A tyrosine in a surface loop, with a proline close by, marked the site on our target, O-acetyl-ADP-ribose deacetylase. The binder was a nanobody. Every structure and outcome I describe was computed, and none was measured.

The target sequence: MEASINKSRLVLVQGDLTEEETDAIVNAANSRLAGGAGVDGAIHRAGGPSIMAECRKIGYCPTGQAVITTGGNLKAKYVIHTVGPVYRGGTHGEAGLLGSCFTESLKLAASRGLKSVAFPAISTGVYGYPLGEAAEVSLKAIIGYLKEHTDIETVRFVLFDRRSLDAFTEALRKLI

The starting nanobody: EVQLVESGGGLVQAGGSLRLSCVASGITIGNRALAWYRQPPGNERDWVATIDPNEINYADSVKGRFTVSRDNAKNTLYLQMNSLEPEDTATYYCWDWSNRIWGQGTLVTVSS

Predicted structure:
Amino acid sequence: MEASINKSRLVLVQGDLTEEETDAIVNAANSRLAGGAGVDGAIHRAGGPSIMAECRKIGYCPTGQAVITTGGNLKAKYVIHTVGPVYRGGTHGEAGLLGSCFTESLKLAASRGLKSVAFPAISTGVYGYPLGEAAEVSLKAIIGYLKEHTDIETVRFVLFDRRSLDAFTEALRKLI
Amino acid sequence: EVQLVESGGGLVQAGGSLRLSCVASGITIGNRALAWYRQPPGNERDWVATIDPNEINYADSVKGRFTVSRDNAKNTLYLQMNSLEPEDTATYYCWDWSNRIWGQGTLVTVSS
Repeated sequence: MEASINKSRLVLVQGDLTEEETDAIVNAANSRLAGGAGVDGAIHRAGGPSIMAECRKIGYCPTGQAVITTGGNLKAKYVIHTVGPVYRGGTHGEAGLLGSCFTESLKLAASRGLKSVAFPAISTGVYGYPLGEAAEVSLKAIIGYLKEHTDIETVRFVLFDRRSLDAFTEALRKLI
Repeated sequence: EVQLVESGGGLVQAGGSLRLSCVASGITIGNRALAWYRQPPGNERDWVATIDPNEINYADSVKGRFTVSRDNAKNTLYLQMNSLEPEDTATYYCWDWSNRIWGQGTLVTVSS
């Protein structure tokens, strides 16, 4: 599914984030930038050790924030590491923190002159954010950014499975 | 404009204590993610501790000896450093994640 927001393209696709050729891809990281399972593990495996070497120099990324590293051996030039909230029922500011992951990542990409960014779903795995709610928060944040900025030309949501793609597609239809 | 100003550094003997302050202006520090970093002589800047809305985290080398806190009324971030070791000698910097700015730094020297 594709939508035009202001002067930008927002694309939802099922696929492998590590194969994206956007200027940056976004990693669903932990605060220690230590690597892990899921998309985090896949990015470090595909991108090679230079990504982790830069993560170690940075040392930490708080929930709702973003940092940037080399893309290593990835097709993307950069990895933006962002830390989504662990879902604890929605009463600990999780929506604001999740939205911040997207806006901070886009701001960081824009500050480097990057034009295209690919995102995974964030917080929807072991962090437990309900998929439909996460899709809505994530898309609202990206749409809000794109309505006020034209620096990023293309945003891609690269979703691993059909269930996630369907949830994000449904949420996007409600927001446009 | 946002500014961060560190103070409280100085010379201390090993085993001693110091408290560093980082006074913020142009922002309210309340719910912000703020951090302490340090740069030992001749080395790169190392992460020390972060306080954010959900948690406080420490580098392994300082855990149990250093405590970060904030006083919202004084708009100030603190770093309480106990059981200081010569390896803690560094210039200590305050960092604001939202504005991506550093303070000027305060020098801590721990003598053996």

Numbering ran sequentially along each chain, with no antibody scheme. That tyrosine, the target's Tyr60, initially lay against the binder's framework Trp47, CDR2 residues Thr50 and Asn57, and CDR3 residue Trp97. Each candidate was made from the best design so far, the incumbent.

## Candidate 1

The way I saw it, glutamine in place of Trp97 with isoleucine in place of Arg100 was a large predicted loss for binding. In CDR3, the tryptophan had covered the target's Tyr60, Pro62, Gln65 and Val67, while the arginine had hydrogen-bonded to the target's Ala66 backbone. No reliable pose emerged, and neither mutation could be blamed alone.

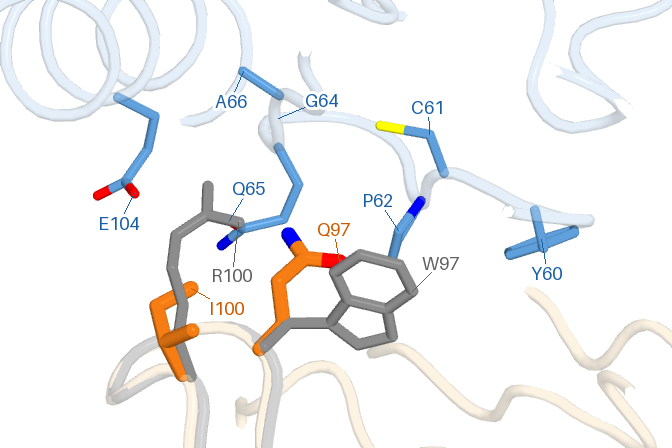
Glutamine in place of Trp97 and isoleucine in place of Arg100, overlaid on the earlier pose, with old side chains gray, new ones orange, and target residues including Tyr60, Pro62 and Ala66 blue. Only one of the repeated predictions is pictured each time, with dashes for its possible hydrogen bonds; the text follows the consensus of the predictions, so the two can differ.

## Candidate 2

Given isoleucine in place of Asn54, the binder was predicted to bind about as before. This CDR2 position had grazed the target's Leu97 and now brushed its Thr63 too, probably too lightly to matter. The starting design stayed.

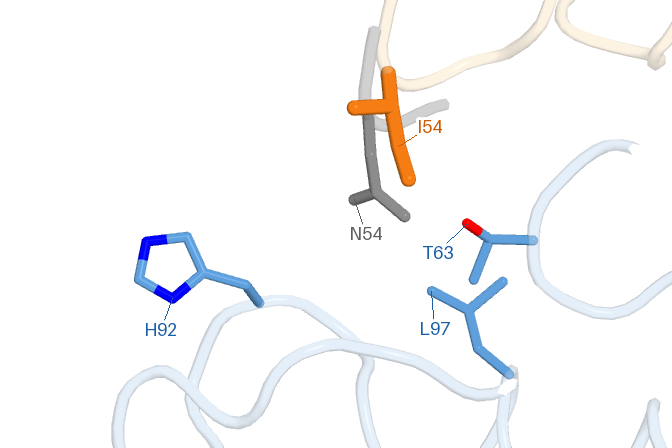
Isoleucine in place of Asn54, near the target's Thr63, His92 and Leu97.

## Candidate 3

With leucine in place of Thr50 and threonine in place of Glu55, predicted binding weakened. In CDR2, Thr50 had rested on the target's Tyr60, which Glu55 had only skimmed. The new pose was too uncertain to interpret.

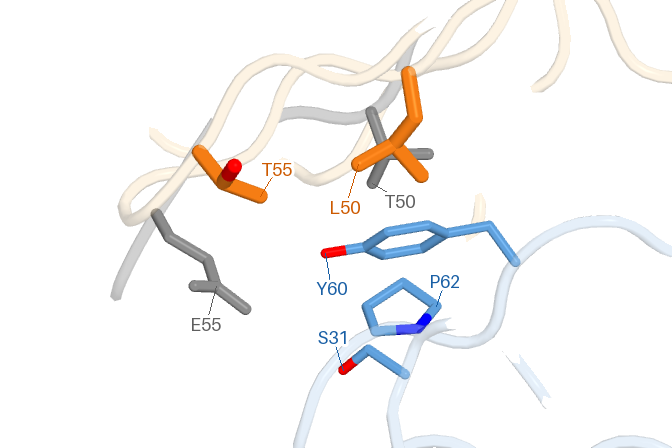
Leucine in place of Thr50 and threonine in place of Glu55, with the target's Ser31, Tyr60 and Pro62.

## Candidate 4

As I read it, leucine in place of Ile56 with phenylalanine in place of Trp97 was a large predicted gain. Position 56, in CDR2, made no lasting contact either way. The smaller ring at 97 kept the target's Tyr60 and Pro62, gave up Val67, and its backbone hydrogen-bonded to the target's Gln65. The binder's Asp52 also settled against Tyr60. Phenylalanine may have fitted this loop more neatly, but the credit could not be divided. Both mutations entered the incumbent.

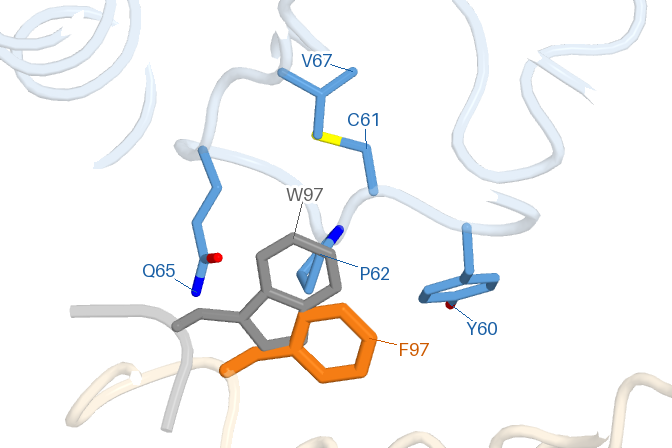
Phenylalanine in place of Trp97, beside the target's Tyr60, Pro62, Gln65 and Val67.

## Candidate 5

Carrying proline in place of both Glu55 and Phe97, the binder was expected to bind far less readily. Glu55 had merely grazed the target, whereas Phe97 had supplied ring packing and a backbone hydrogen bond. Proline restricts the backbone and might have distorted either loop, though there was no dependable pose to check.

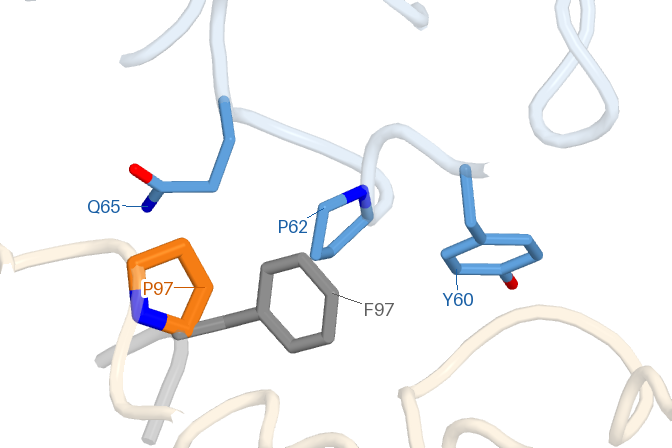
Proline in place of Phe97, with the target's Tyr60, Pro62 and Gln65.

## Candidate 6

With alanine in place of Thr50, modelled binding weakened. Alanine still touched the target's Tyr60, but the binder's Asp52 stopped packing there, and its Trp47 lost a backbone hydrogen bond to the target's Lys57. New contacts elsewhere did not compensate. Threonine perhaps helped seat its neighbours.

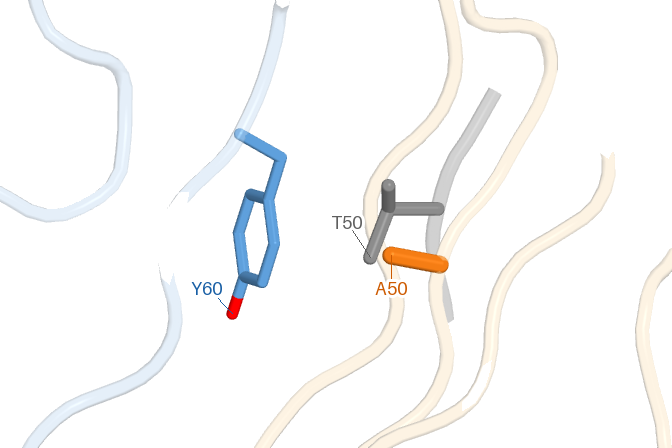
Alanine in place of Thr50, beside the target's Tyr60.

## Candidate 7

To my eye, threonine in place of Asn57 with serine in place of Phe97 was a heavy predicted loss. The asparagine had leaned on the target's Arg32 and Tyr60, the phenylalanine on its Tyr60 and Pro62. No trustworthy pose remained. I suspected the missing ring, without being able to isolate it.

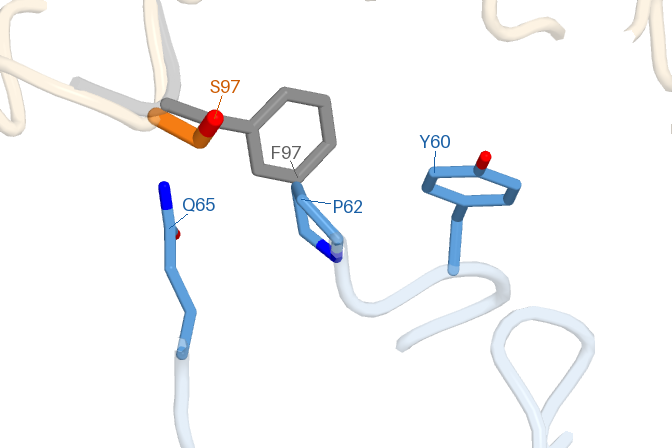
Serine in place of Phe97, overlaid on the earlier pose with the target's Tyr60, Pro62 and Gln65.

## Candidate 8

Given isoleucine in place of Asn57, the binder was predicted to bind less readily. Isoleucine still met the target's Arg32 and Tyr60, but the binder's Trp47 and Asp52 both lost their packing against that tyrosine. A branched, nonpolar side chain may have disturbed the arrangement around the ring.

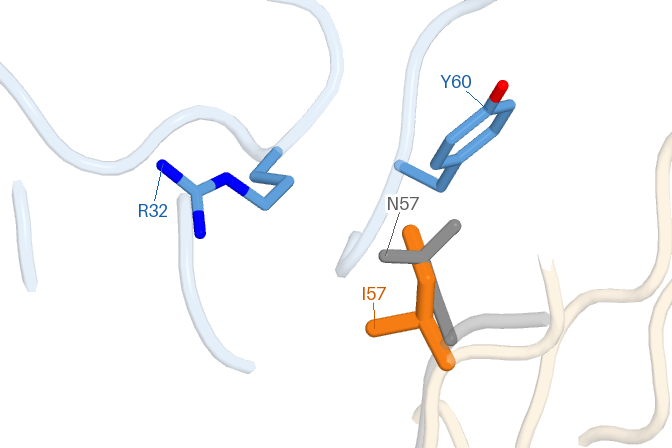
Isoleucine in place of Asn57, beside the target's Arg32 and Tyr60.

## Candidate 9

With glutamine in place of Arg100, computed binding weakened. In the incumbent, this arginine formed a salt bridge with Glu104 on a target helix. Neutral glutamine lay against the target's Leu108 instead, and the binder's Asp52 let go of the target's Tyr60. The charge pair may have steadied the wider interface.

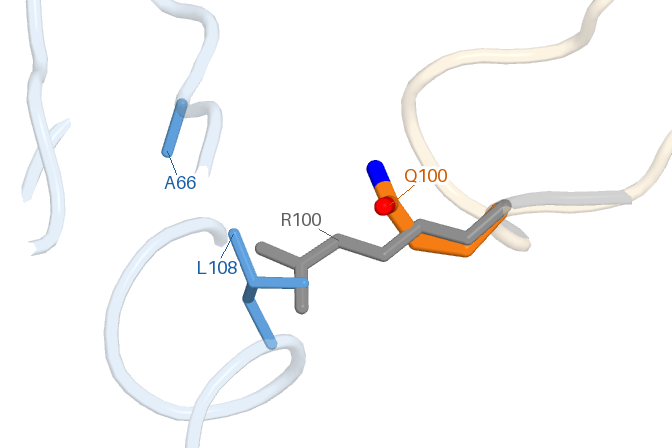
Glutamine in place of Arg100, near the target's Ala66 and Leu108, with the old binder overlaid on the new pose.

## Candidate 10

The way I saw it, lysine in place of Arg100 was a predicted loss. Lysine kept the salt bridge to the target's Glu104 and added a hydrogen bond to its Gln65, so the contacts did not explain the result. Charge alone was apparently insufficient.

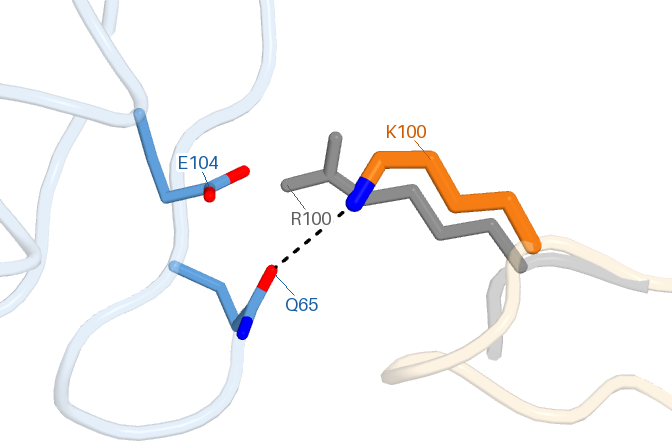
Lysine in place of Arg100, with the target's Gln65 and Glu104.

## Candidate 11

Carrying histidine in place of Asn57, the binder was expected to bind more readily, and it became the incumbent. The target partners remained Arg32 and Tyr60. My inference was that a flat, polar ring suited the flat faces of arginine and tyrosine better than a small amide or a branched hydrocarbon.

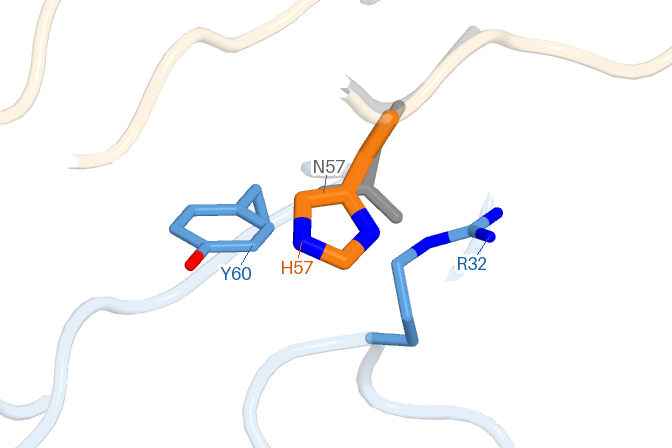
Histidine in place of Asn57, beside the target's Arg32 and Tyr60.

## Candidate 12

With lysine in place of Tyr58 and glycine in place of Arg100, predicted binding weakened sharply. The CDR2 tyrosine had brushed the target's Arg32, and the arginine had paired with its Glu104. Neither replacement held a contact, and the binder's His57 also slipped off Arg32. Either mutation could have contributed.

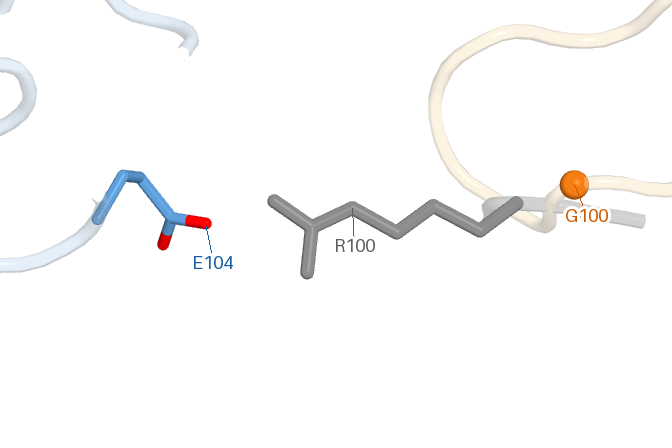
Glycine in place of Arg100, with the target's Glu104.

## Candidate 13

As I read it, leucine in place of Phe97 was a large predicted loss. Leucine kept the target's Pro62 but lost the packing against its Tyr60 and the backbone hydrogen bond to its Gln65. This lone mutation suggested that hydrophobicity was not enough, and that spanning the tyrosine and proline took an aromatic ring.

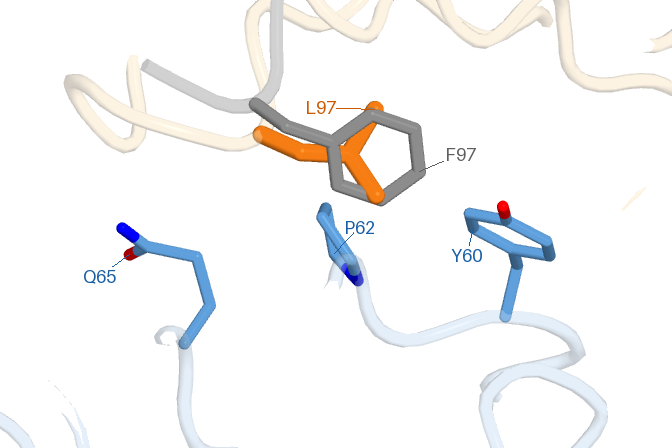
Leucine in place of Phe97, near the target's Tyr60, Pro62 and Gln65.

## Candidate 14

Given glycine in place of Pro53, the binder was predicted to bind more readily, and it took over as incumbent. Neither residue held a target contact, and the binder's Phe97 even lost its hydrogen bond to the target's Gln65. The contacts offered no explanation, though a more flexible CDR2 may have helped.

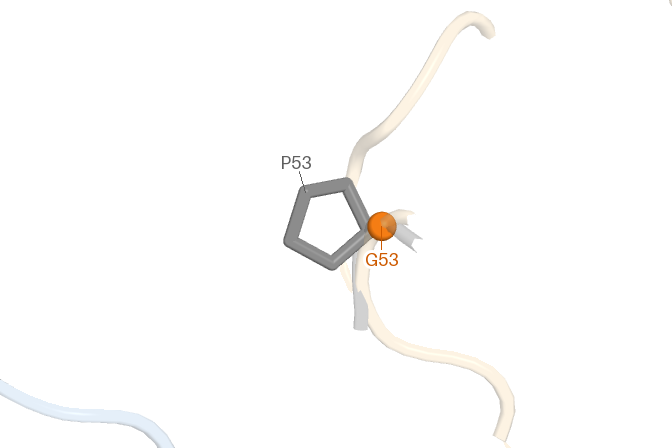
Glycine in place of Pro53, with no target residue near enough to draw.

## Candidate 15

With glutamate in place of Thr50, modelled binding fell steeply. Threonine had sat against the target's Tyr60, and its replacement yielded no credible pose. A longer, charged side chain was probably hard to accommodate there.

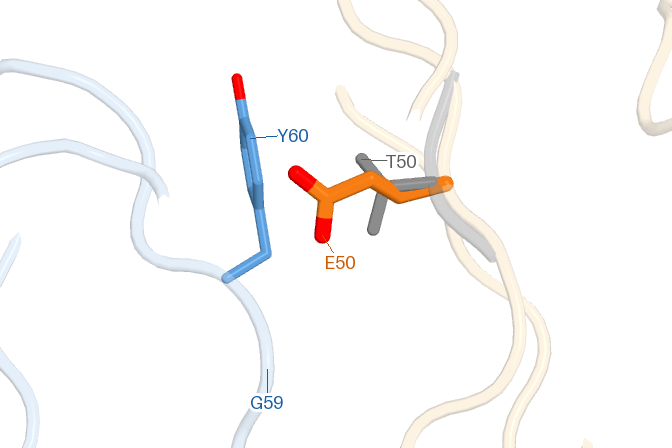
Glutamate in place of Thr50, overlaid on the earlier pose with the target's Gly59 and Tyr60.

## Candidate 16

To my eye, tyrosine in place of both Ala33 and Phe97 was a large predicted loss. Position 33, in CDR1, still touched the target's Pro62, as did position 97, but the latter lost the target's Tyr60. The binder's Tyr37 also stopped packing against the target's Ile58. Two bulky rings may have crowded one proline.

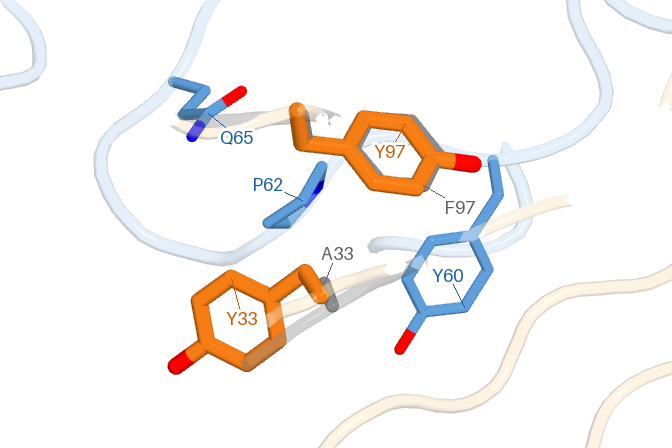
Tyrosine in place of Ala33 and Phe97, with the target's Tyr60, Pro62 and Gln65.

## Candidate 17

Carrying leucine in place of Ala33 and phenylalanine in place of Tyr58, the binder was expected to bind far less readily. Leucine reached the target's Tyr60 as well as Pro62, and position 58 gained a backbone hydrogen bond to the target's Arg32. Yet the binder's Tyr37 and Asp52 both lost packing. Bulk at 33 was again a suspect, though never tested alone.

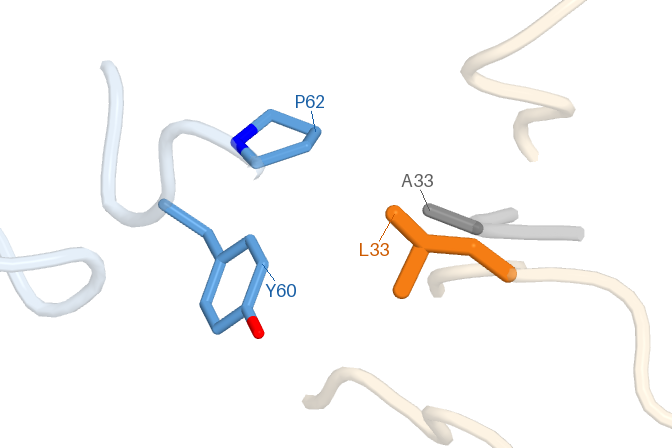
Leucine in place of Ala33, beside the target's Tyr60 and Pro62.

## Candidate 18

With glutamate in place of Asp52, computed binding weakened greatly. The CDR2 aspartate had both hydrogen-bonded to the target's Tyr60 and rested against it. Glutamate kept the bond but shifted its packing to the target's Pro62, suggesting that one extra methylene overshot.

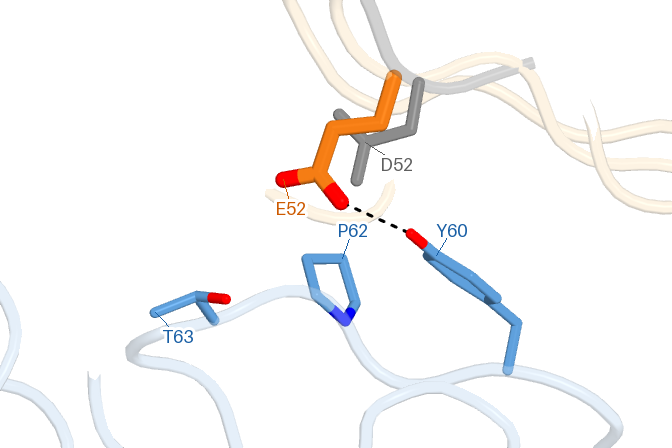
Glutamate in place of Asp52, near the target's Tyr60, Pro62 and Thr63.

## What the predictions favored

Candidate 14 was the overall best, predicted to bind far better than the start. It carried glycine in place of Pro53, leucine in place of Ile56, histidine in place of Asn57 and phenylalanine in place of Trp97.

Its sequence: EVQLVESGGGLVQAGGSLRLSCVASGITIGNRALAWYRQPPGNERDWVATIDGNELHYADSVKGRFTVSRDNAKNTLYLQMNSLEPEDTATYYCWDFSNRIWGQGTLVTVSS

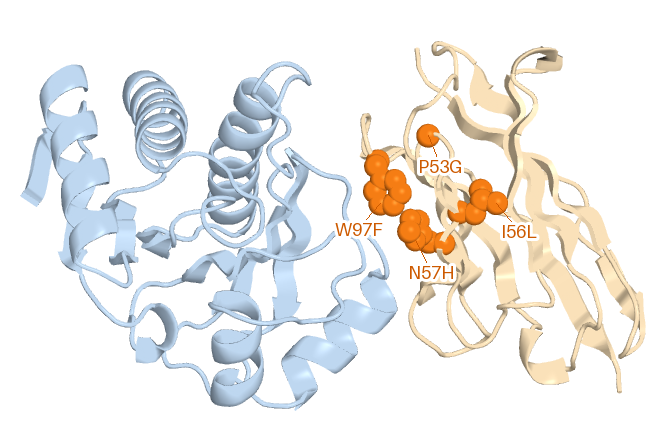
The whole final complex, with the target pale blue, the binder pale orange and side chains that differ from the start as orange spheres.

The predictions favored a binder that closely surrounded the target's Tyr60, using a compact threonine at 50, a short aspartate at 52, a polar histidine ring at 57, and a phenylalanine at 97 that also covered the target's Pro62 alongside the binder's small Ala33. The framework aromatics Tyr37 and Trp47, never varied, held the target stretch from Lys57 to Tyr60. Arginine was the preferred partner at 100 for the target's Glu104, and glycine beat proline at 53.

They disfavored losing the ring at 97, resizing 50, lengthening 52, putting isoleucine at 57, replacing Arg100 even with lysine and, less certainly, adding bulk at 33. Above all, they favored preserving the fit around the target's tyrosine over collecting new contacts elsewhere.